# Fitting a minibinder to the edge of a cupin

An exposed β-strand offers a binder backbone hydrogen bonds, but water competes for every one. On this target, a cupin domain-containing protein from Bacillales, the site also mixes serines and negatively charged glutamates with hydrophobic side chains. A binder has to pay for displacing water while accommodating all of them.

Target sequence: MNFPIEQVFSLSAAIAYRHNQIKSTVLISENNTNIVMYAMDSEESISSESSPNRKMVFVLDGSLNITINQTSYALHIGDSFVIDKNTQHAIEALERCKFVQINYNNKEI

The starting design is a 63-residue minibinder whose fourth strand pairs with a target strand.

Starting sequence: EKILEVIAELKKEYAKNGNAEYEDKNYILRIVPIGGEEYIKVQFKSGKSYYFPDAEEVKKFLQ

Co-folded model of the target and the binder:
């Protein structure tokens, strides 16, 4: 995705909700850093996944739960949460929500 | 065993046609791309949907 230079823009406005879907847009993919923005409709859940990289979740709109080892963490607008590498987790929309996932790695995958 | 075979066929259909759906009595399975990864979407007739990274996770979830 190409960002406007020297212009103020809304990141969350660049992705739209879709009925019964999870939409995604790759923001940055360089040098083992991957940043993807998501729009999840209500009642959607990404279940039982893990990553070889650390992942920061940052909420742009709405709210969501992150569940790790049966512990749930509620995130709202402006909240961040870091999931460690190789950690099984689920992301559940508490209401329709938009968030960014920043995957980063201290060494090459 | 049956669910793993269903998902394997669903993935073949998706690779061929760019979309695939399998309807069960209680849910619909689809292959969907999210963030550059392919997920198995399990959509229940109630409207609730779950996205899994692979077929074994779907099997565990549905058993």
């Amino acid at each position: 995705m190409n960002f406007p230079i020297e212009q103020v823009f809304s990141l969350s406005a660049a992705i739209a909700y879709r009925h019964n879907q999870i939409k995604s847009t790759v923001l940055i993919s360089e040098n083992n850093t991957n940043i993807v923005m998501y729009a999840m409709d209500s009642e959607e859940s990404i279940s039982s996944e893990s990553s070889p990289n650390r992942k920061m979740v940052f909420v742009l709109d709405g709210s969501l739960n992150i569940t790790i080892n049966q512990t749930s963490y509620a995130l709202h607008i402006g909240d961040s949460f870091v999931i460690d590498k190789n950690t099984q987790h689920a992301i559940e929309a508490l209401e329709r929500c938009k968030f960014v996932q920043i995957n980063y790695n201290n060494k090459e995958i | 065993e049956k669910i793993l075979e269903v998902i394997a066929e669903l993935k073949k259909e998706y690779a061929k046609n760019g979309n695939a759906e399998y309807e069960d009595k209680n849910y619909i399975l689809r292959i969907v791309p999210i963030g550059g990864e392919e997920y198995i979407k399990v959509q229940f007739k109630s409207g609730k949907s779950y996205y899994f990274p692979d077929a074994e996770e779907v099997k565990k979830f549905l058993q």

None of these binders has been made or assayed, so all structures and outcomes are predictions. Each mutant is built from and compared with the reference, the best design so far.

## 1. Lys41→Ile and Ser49→Glu

Q: Binder Lys41 hydrogen-bonds to target Asn20's backbone. Binder Ser49 pairs backbones with target Glu43 and Ser45 and hydrogen-bonds to Glu44. Is Lys41→Ile with Ser49→Glu a downgrade?

A: Yes, a large predicted downgrade, with no reliable placement on the target. Isoleucine cannot make lysine's hydrogen bond, and glutamate may repel the target's acids. Either could be responsible.

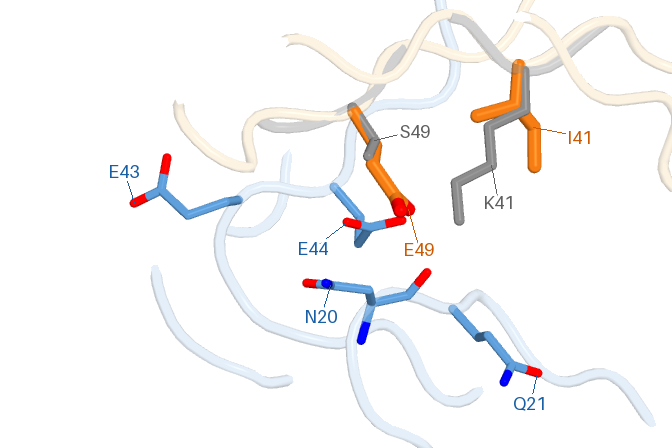
Lys41→Ile and Ser49→Glu overlaid on the reference pose near target Asn20, Glu43 and Glu44, with old side chains gray, new ones orange and target residues blue. Each close-up shows one of several predicted models, with close polar atoms joined by dashes; some don't hold up in repeat predictions, and the text doesn't count them.

## 2. Ser49→Thr

Q: How does binding shift, if at all, when Ser49→Thr adds a methyl to the serine bonded to target Glu44?

A: Predicted binding hardly shifts, so the reference stands. Backbone pairing survives, but the Glu44 bond disappears, as does binder Lys48's salt bridge to target Glu92. Binder Tyr39 gains contact with target Ile46, perhaps compensating.

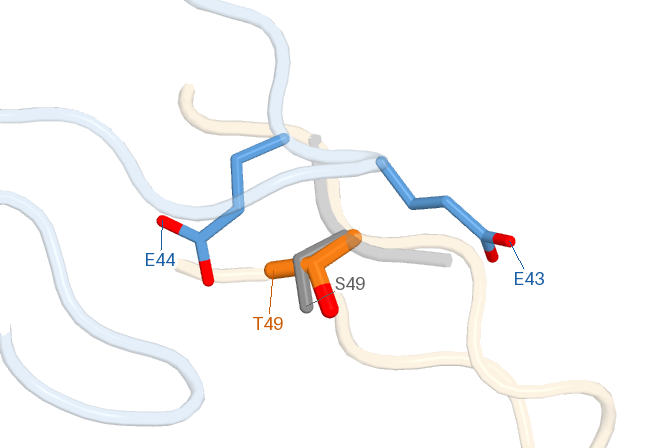
Ser49→Thr beside target Glu43 and Glu44.

## 3. Pro53→Asp

Q: Pro53, in a binder loop, rests against target Ser48 and Glu49. Verdict on Pro53→Asp?

A: Detrimental, by prediction, and the binding geometry becomes uncertain. Aspartate probably loosens the loop while bringing negative charge near Glu49.

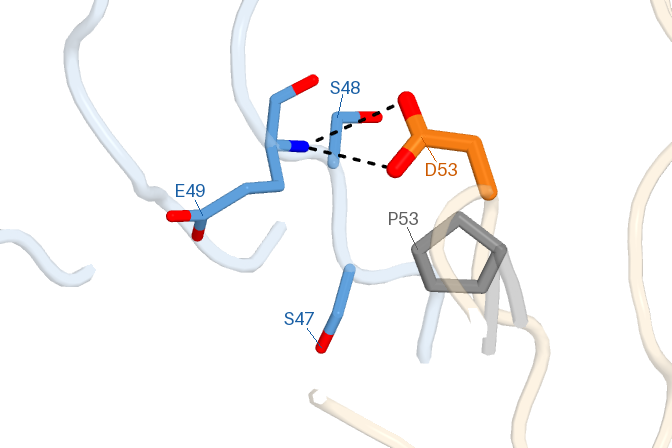
Pro53→Asp beside target Ser47, Ser48 and Glu49.

## 4. Lys48→Gly and Glu57→Gly

Q: Binder Lys48 forms a salt bridge with target Glu92, and Glu57, on the binder's second helix, hydrogen-bonds to target Ser48. Does Lys48→Gly with Glu57→Gly strengthen, weaken or preserve binding?

A: It weakens predicted binding greatly, leaving no convincing complex. Both side chains vanish, and glycine may destabilize strand and helix alike. The substitutions' effects cannot be separated here.

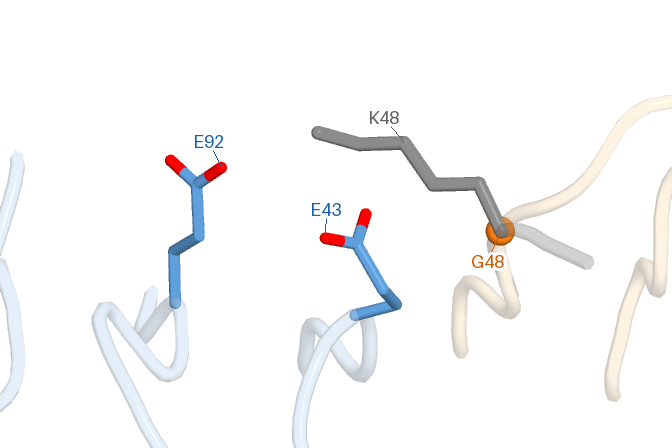
Lys48→Gly overlaid on the reference pose near target Glu43 and Glu92.

## 5. Glu9→Tyr

Q: Glu9, on the binder's first helix, has no consistent target contact. Is Glu9→Tyr bad news?

A: No, the prediction is neutral news, and the reference stays. Tyrosine finds no lasting partner either, presumably because it lies outside the interface.

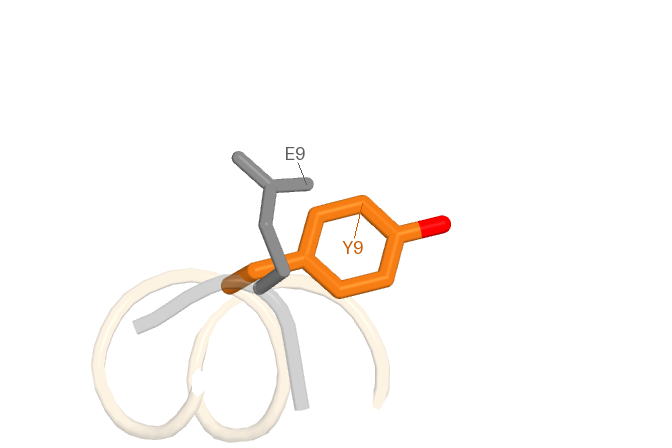
Glu9→Tyr, with no target residue close enough to draw.

## 6. Gly35→Ala and Ser49→Ala

Q: The backbone of binder loop residue Gly35 hydrogen-bonds to target Ser24, while binder Ser49 pairs with the target strand and bonds to its Glu44. Should Gly35→Ala with Ser49→Ala count as a downgrade?

A: No, it is a predicted upgrade and becomes the reference. Both alanines keep the backbone bonds, and Ala35 touches target Val36. Position 49's Glu44 bond goes, along with binder Pro53's contact with target Glu49. Extra hydrophobic contact may help, but neither substitution can be credited alone.

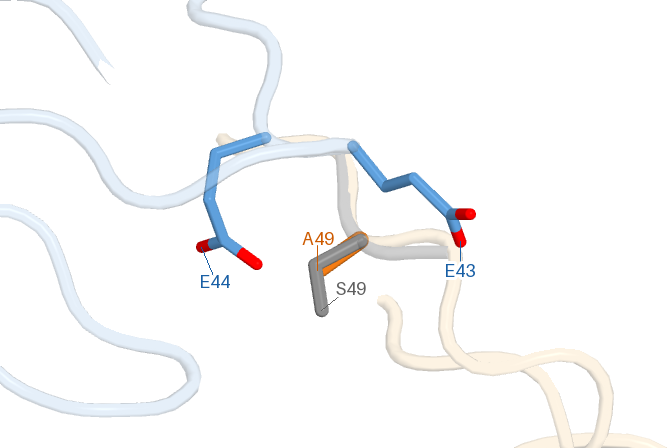
Ser49→Ala beside target Glu43 and Glu44.

## 7. Tyr50→Thr

Q: Tyr50, on the binder's pairing strand, leans against target Ser45. Which way does Tyr50→Thr move binding?

A: Computed binding stays about level, and Tyr50 is retained. Threonine hydrogen-bonds to Ser45 while binder Tyr51 gains contact with target Ile46, apparently an even trade.

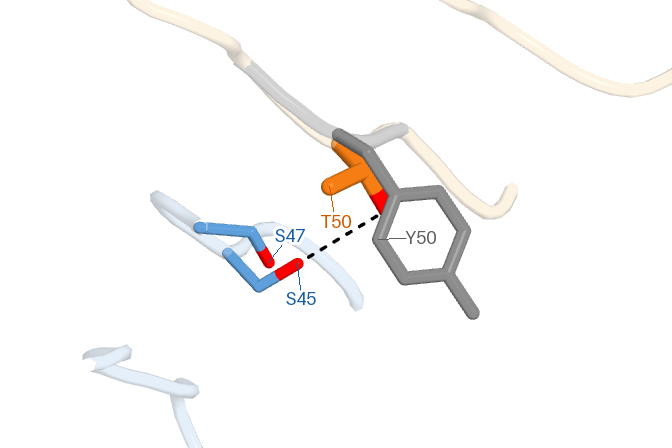
Tyr50→Thr beside target Ser45 and Ser47.

## 8. Tyr39→Asn

Q: Tyr39, on the binder's third strand, hydrogen-bonds to target Glu49. What is the verdict on Tyr39→Asn?

A: Strongly detrimental in the prediction, with no dependable binding mode. Asparagine can donate hydrogen bonds, but is probably too short to replace tyrosine here.

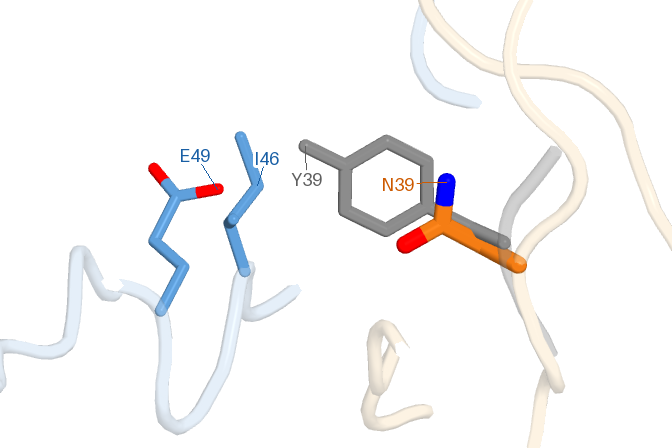
Tyr39→Asn beside target Ile46 and Glu49.

## 9. Ile34→Gln and Gln43→Ser

Q: Ile34, on the binder's second strand, nestles against target Ile22 and Tyr38. Gln43, on its third, only grazes target Asn20. What is the best estimate for Ile34→Gln with Gln43→Ser?

A: Much weaker predicted binding, without a clear docking position. A polar amide plausibly suits that hydrophobic patch poorly, though the serine may contribute too.

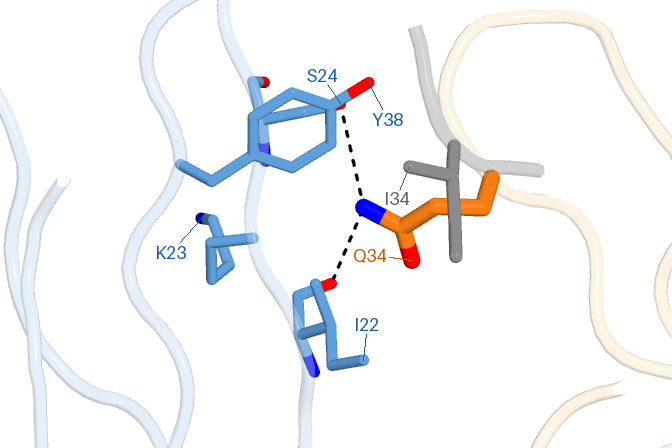
Ile34→Gln beside target Ile22, Ser24 and Tyr38.

## 10. Ala49→Leu and Tyr51→Phe

Q: Binder Ala49 and Tyr51 both pair with the target's backbone. Tyr51 also touches target Ile22 and Glu44, hydrogen-bonding to the latter. Is Ala49→Leu with Tyr51→Phe bad news?

A: Yes, modelled binding suffers badly, and no trustworthy arrangement emerges. Leucine may crowd the paired strands, although this mutant cannot separate that from removal of the tyrosine hydroxyl.

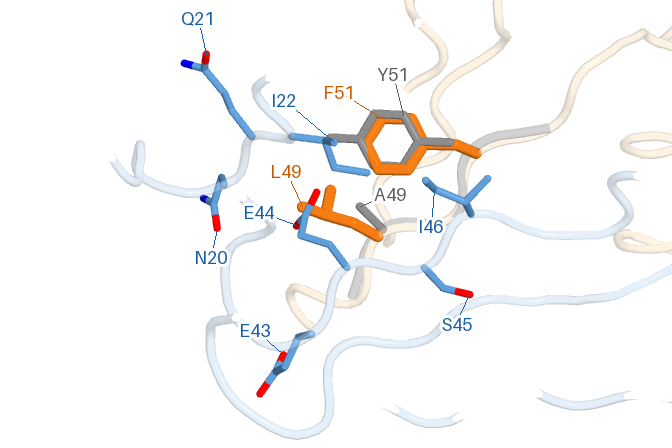
Ala49→Leu and Tyr51→Phe overlaid on the reference pose near target Ile22, Glu43, Glu44 and Ser45.

## 11. Lys41→His

Q: Lys41→His replaces the binder amine that bonds to target Asn20's backbone. Is this a step down?

A: Yes, a large predicted step down, with the binder's placement unresolved. Histidine is shorter and mostly uncharged, so it likely lacks the reach and charge that suit this spot.

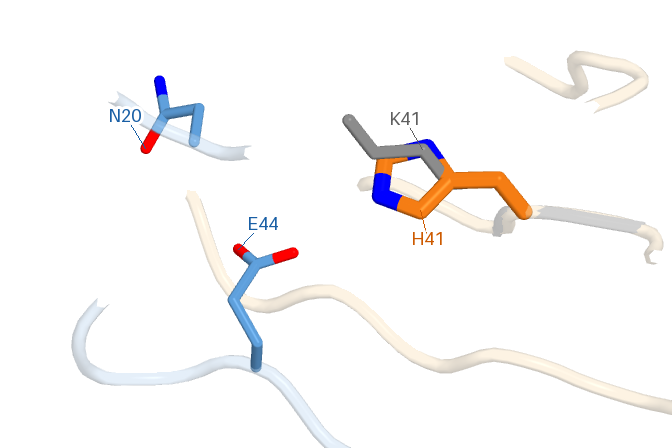
Lys41→His overlaid on the reference pose near target Asn20 and Glu44.

## 12. Ile34→Phe and Ala49→Leu

Q: Binder Ile34 contacts target Ile22 and Tyr38, and binder Ala49 pairs with target Glu43 and Ser45. How does binding shift with Ile34→Phe plus Ala49→Leu?

A: Predicted binding shifts sharply downward, and the complex is poorly defined. Either larger side chain could clash. Both Leu49 mutants fare badly, which casts suspicion on leucine without isolating it.

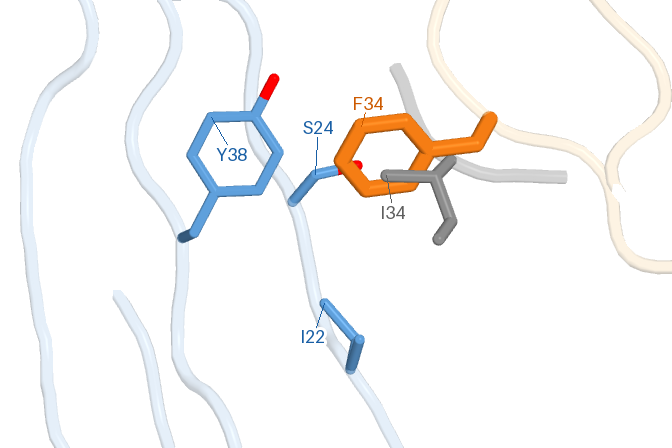
Ile34→Phe overlaid on the reference pose near target Ile22, Ser24 and Tyr38.

## 13. Gln43→Arg

Q: Binder Gln43 makes only glancing contact with target Asn20. Verdict on Gln43→Arg?

A: Beneficial, by prediction, so it joins the alanines in the reference. Arginine lies against Asn20, hydrogen-bonds to its backbone and forms a salt bridge with target Glu44. Its length and positive charge probably let it serve both partners.

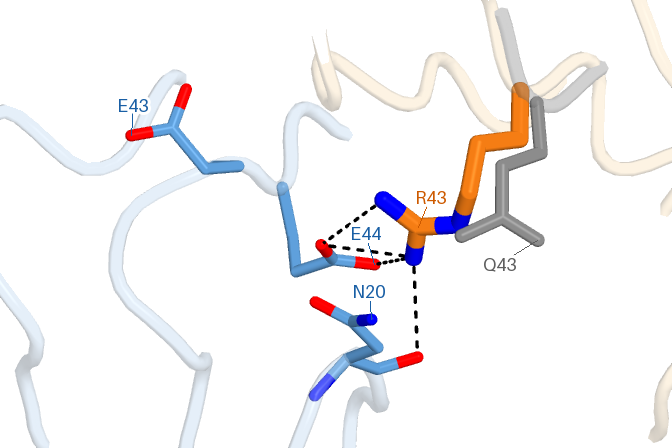
Gln43→Arg beside target Asn20, Glu43 and Glu44.

## 14. Tyr51→Ser

Q: Binder Tyr51 contacts target Ile22 and Glu44 while its backbone pairs with target Ser45 and Ser47. Does Tyr51→Ser strengthen, weaken or preserve binding?

A: It strengthens binding, by the computed estimate, and is carried forward. Serine keeps only the backbone pairing. Elsewhere, binder Ile34 reaches target Ile46, binder Ala35 meets target Tyr38, and binder Lys41 gains a salt bridge to Glu44, while binder Tyr50 leaves Ser45. Removing the ring may let the surfaces settle closer.

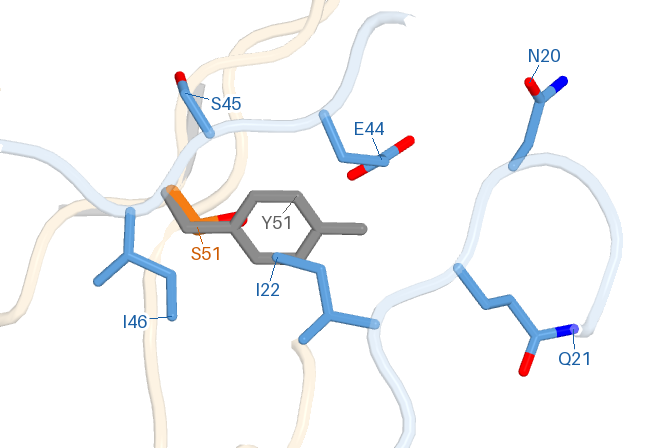
Tyr51→Ser beside target Ile22, Glu44, Ser45 and Ile46.

## 15. Glu57→Ser

Q: Binder Glu57 touches and hydrogen-bonds to target Ser48. Does Glu57→Ser spell trouble?

A: No, expected binding is about the same, and the reference keeps Glu57. Serine merely brushes Ser48, suggesting that the hydrogen bond contributes little.

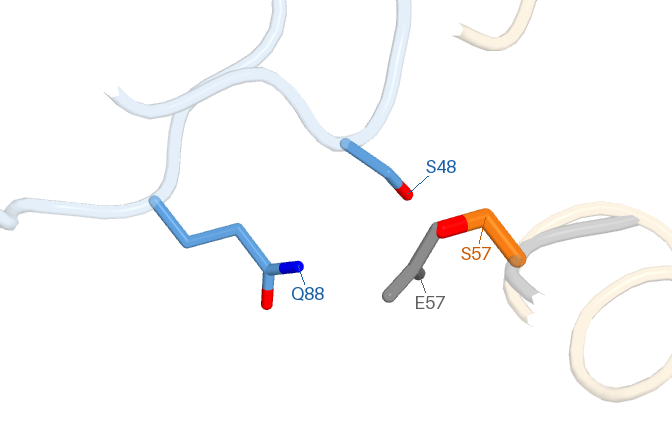
Glu57→Ser beside target Ser48 and Gln88.

## 16. Lys41→Ser

Q: Binder Lys41 now engages both the target's Asn20 backbone and its Glu44. Is Lys41→Ser a downgrade?

A: Yes, a large predicted downgrade. Serine holds no stable target contact, and the binder changes position. As with histidine, lost reach and charge are the likely cause.

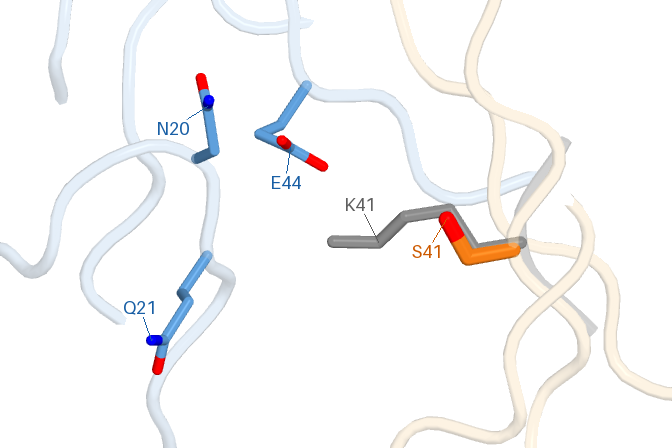
Lys41→Ser beside target Asn20, Gln21 and Glu44.

## What this target wants

The best design combines Gly35→Ala, Gln43→Arg, Ser49→Ala and Tyr51→Ser. It is predicted to bind far better than the start, with a confidently modelled interface.

Final sequence: EKILEVIAELKKEYAKNGNAEYEDKNYILRIVPIAGEEYIKVRFKSGKAYSFPDAEEVKKFLQ

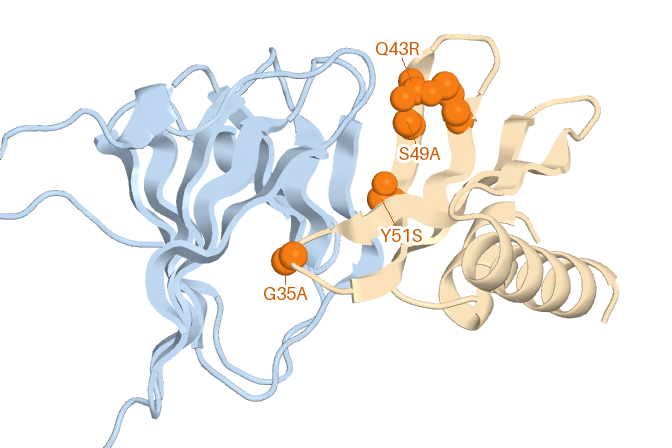
The final complex, with the target pale blue, the binder pale orange and side chains that differ from the start as orange spheres.

The predictions favor a binder strand that pairs with target Glu43, Ser45 and Ser47 through small residues, here Ala49 and Ser51. Alongside, they favor long, positive side chains, binder Lys41 and Arg43, reaching the target's Asn20 backbone and Glu44.

Around this core, binder Ile34 and Ala35 cover the hydrophobic patch of target Ile22, Tyr38 and Ile46. Binder Tyr39 supplies a long hydrogen-bond donor for target Glu49, and binder Pro53 fares better than aspartate. Binder positions 9, 50 and 57 tolerate the single substitutions tried.

The predictions argue most directly against shortening binder Lys41 or Tyr39. With less certainty, because those substitutions come in pairs, they also disfavor leucine or glutamate at binder position 49, glutamine or phenylalanine at 34, and glycines at 48 and 57 together.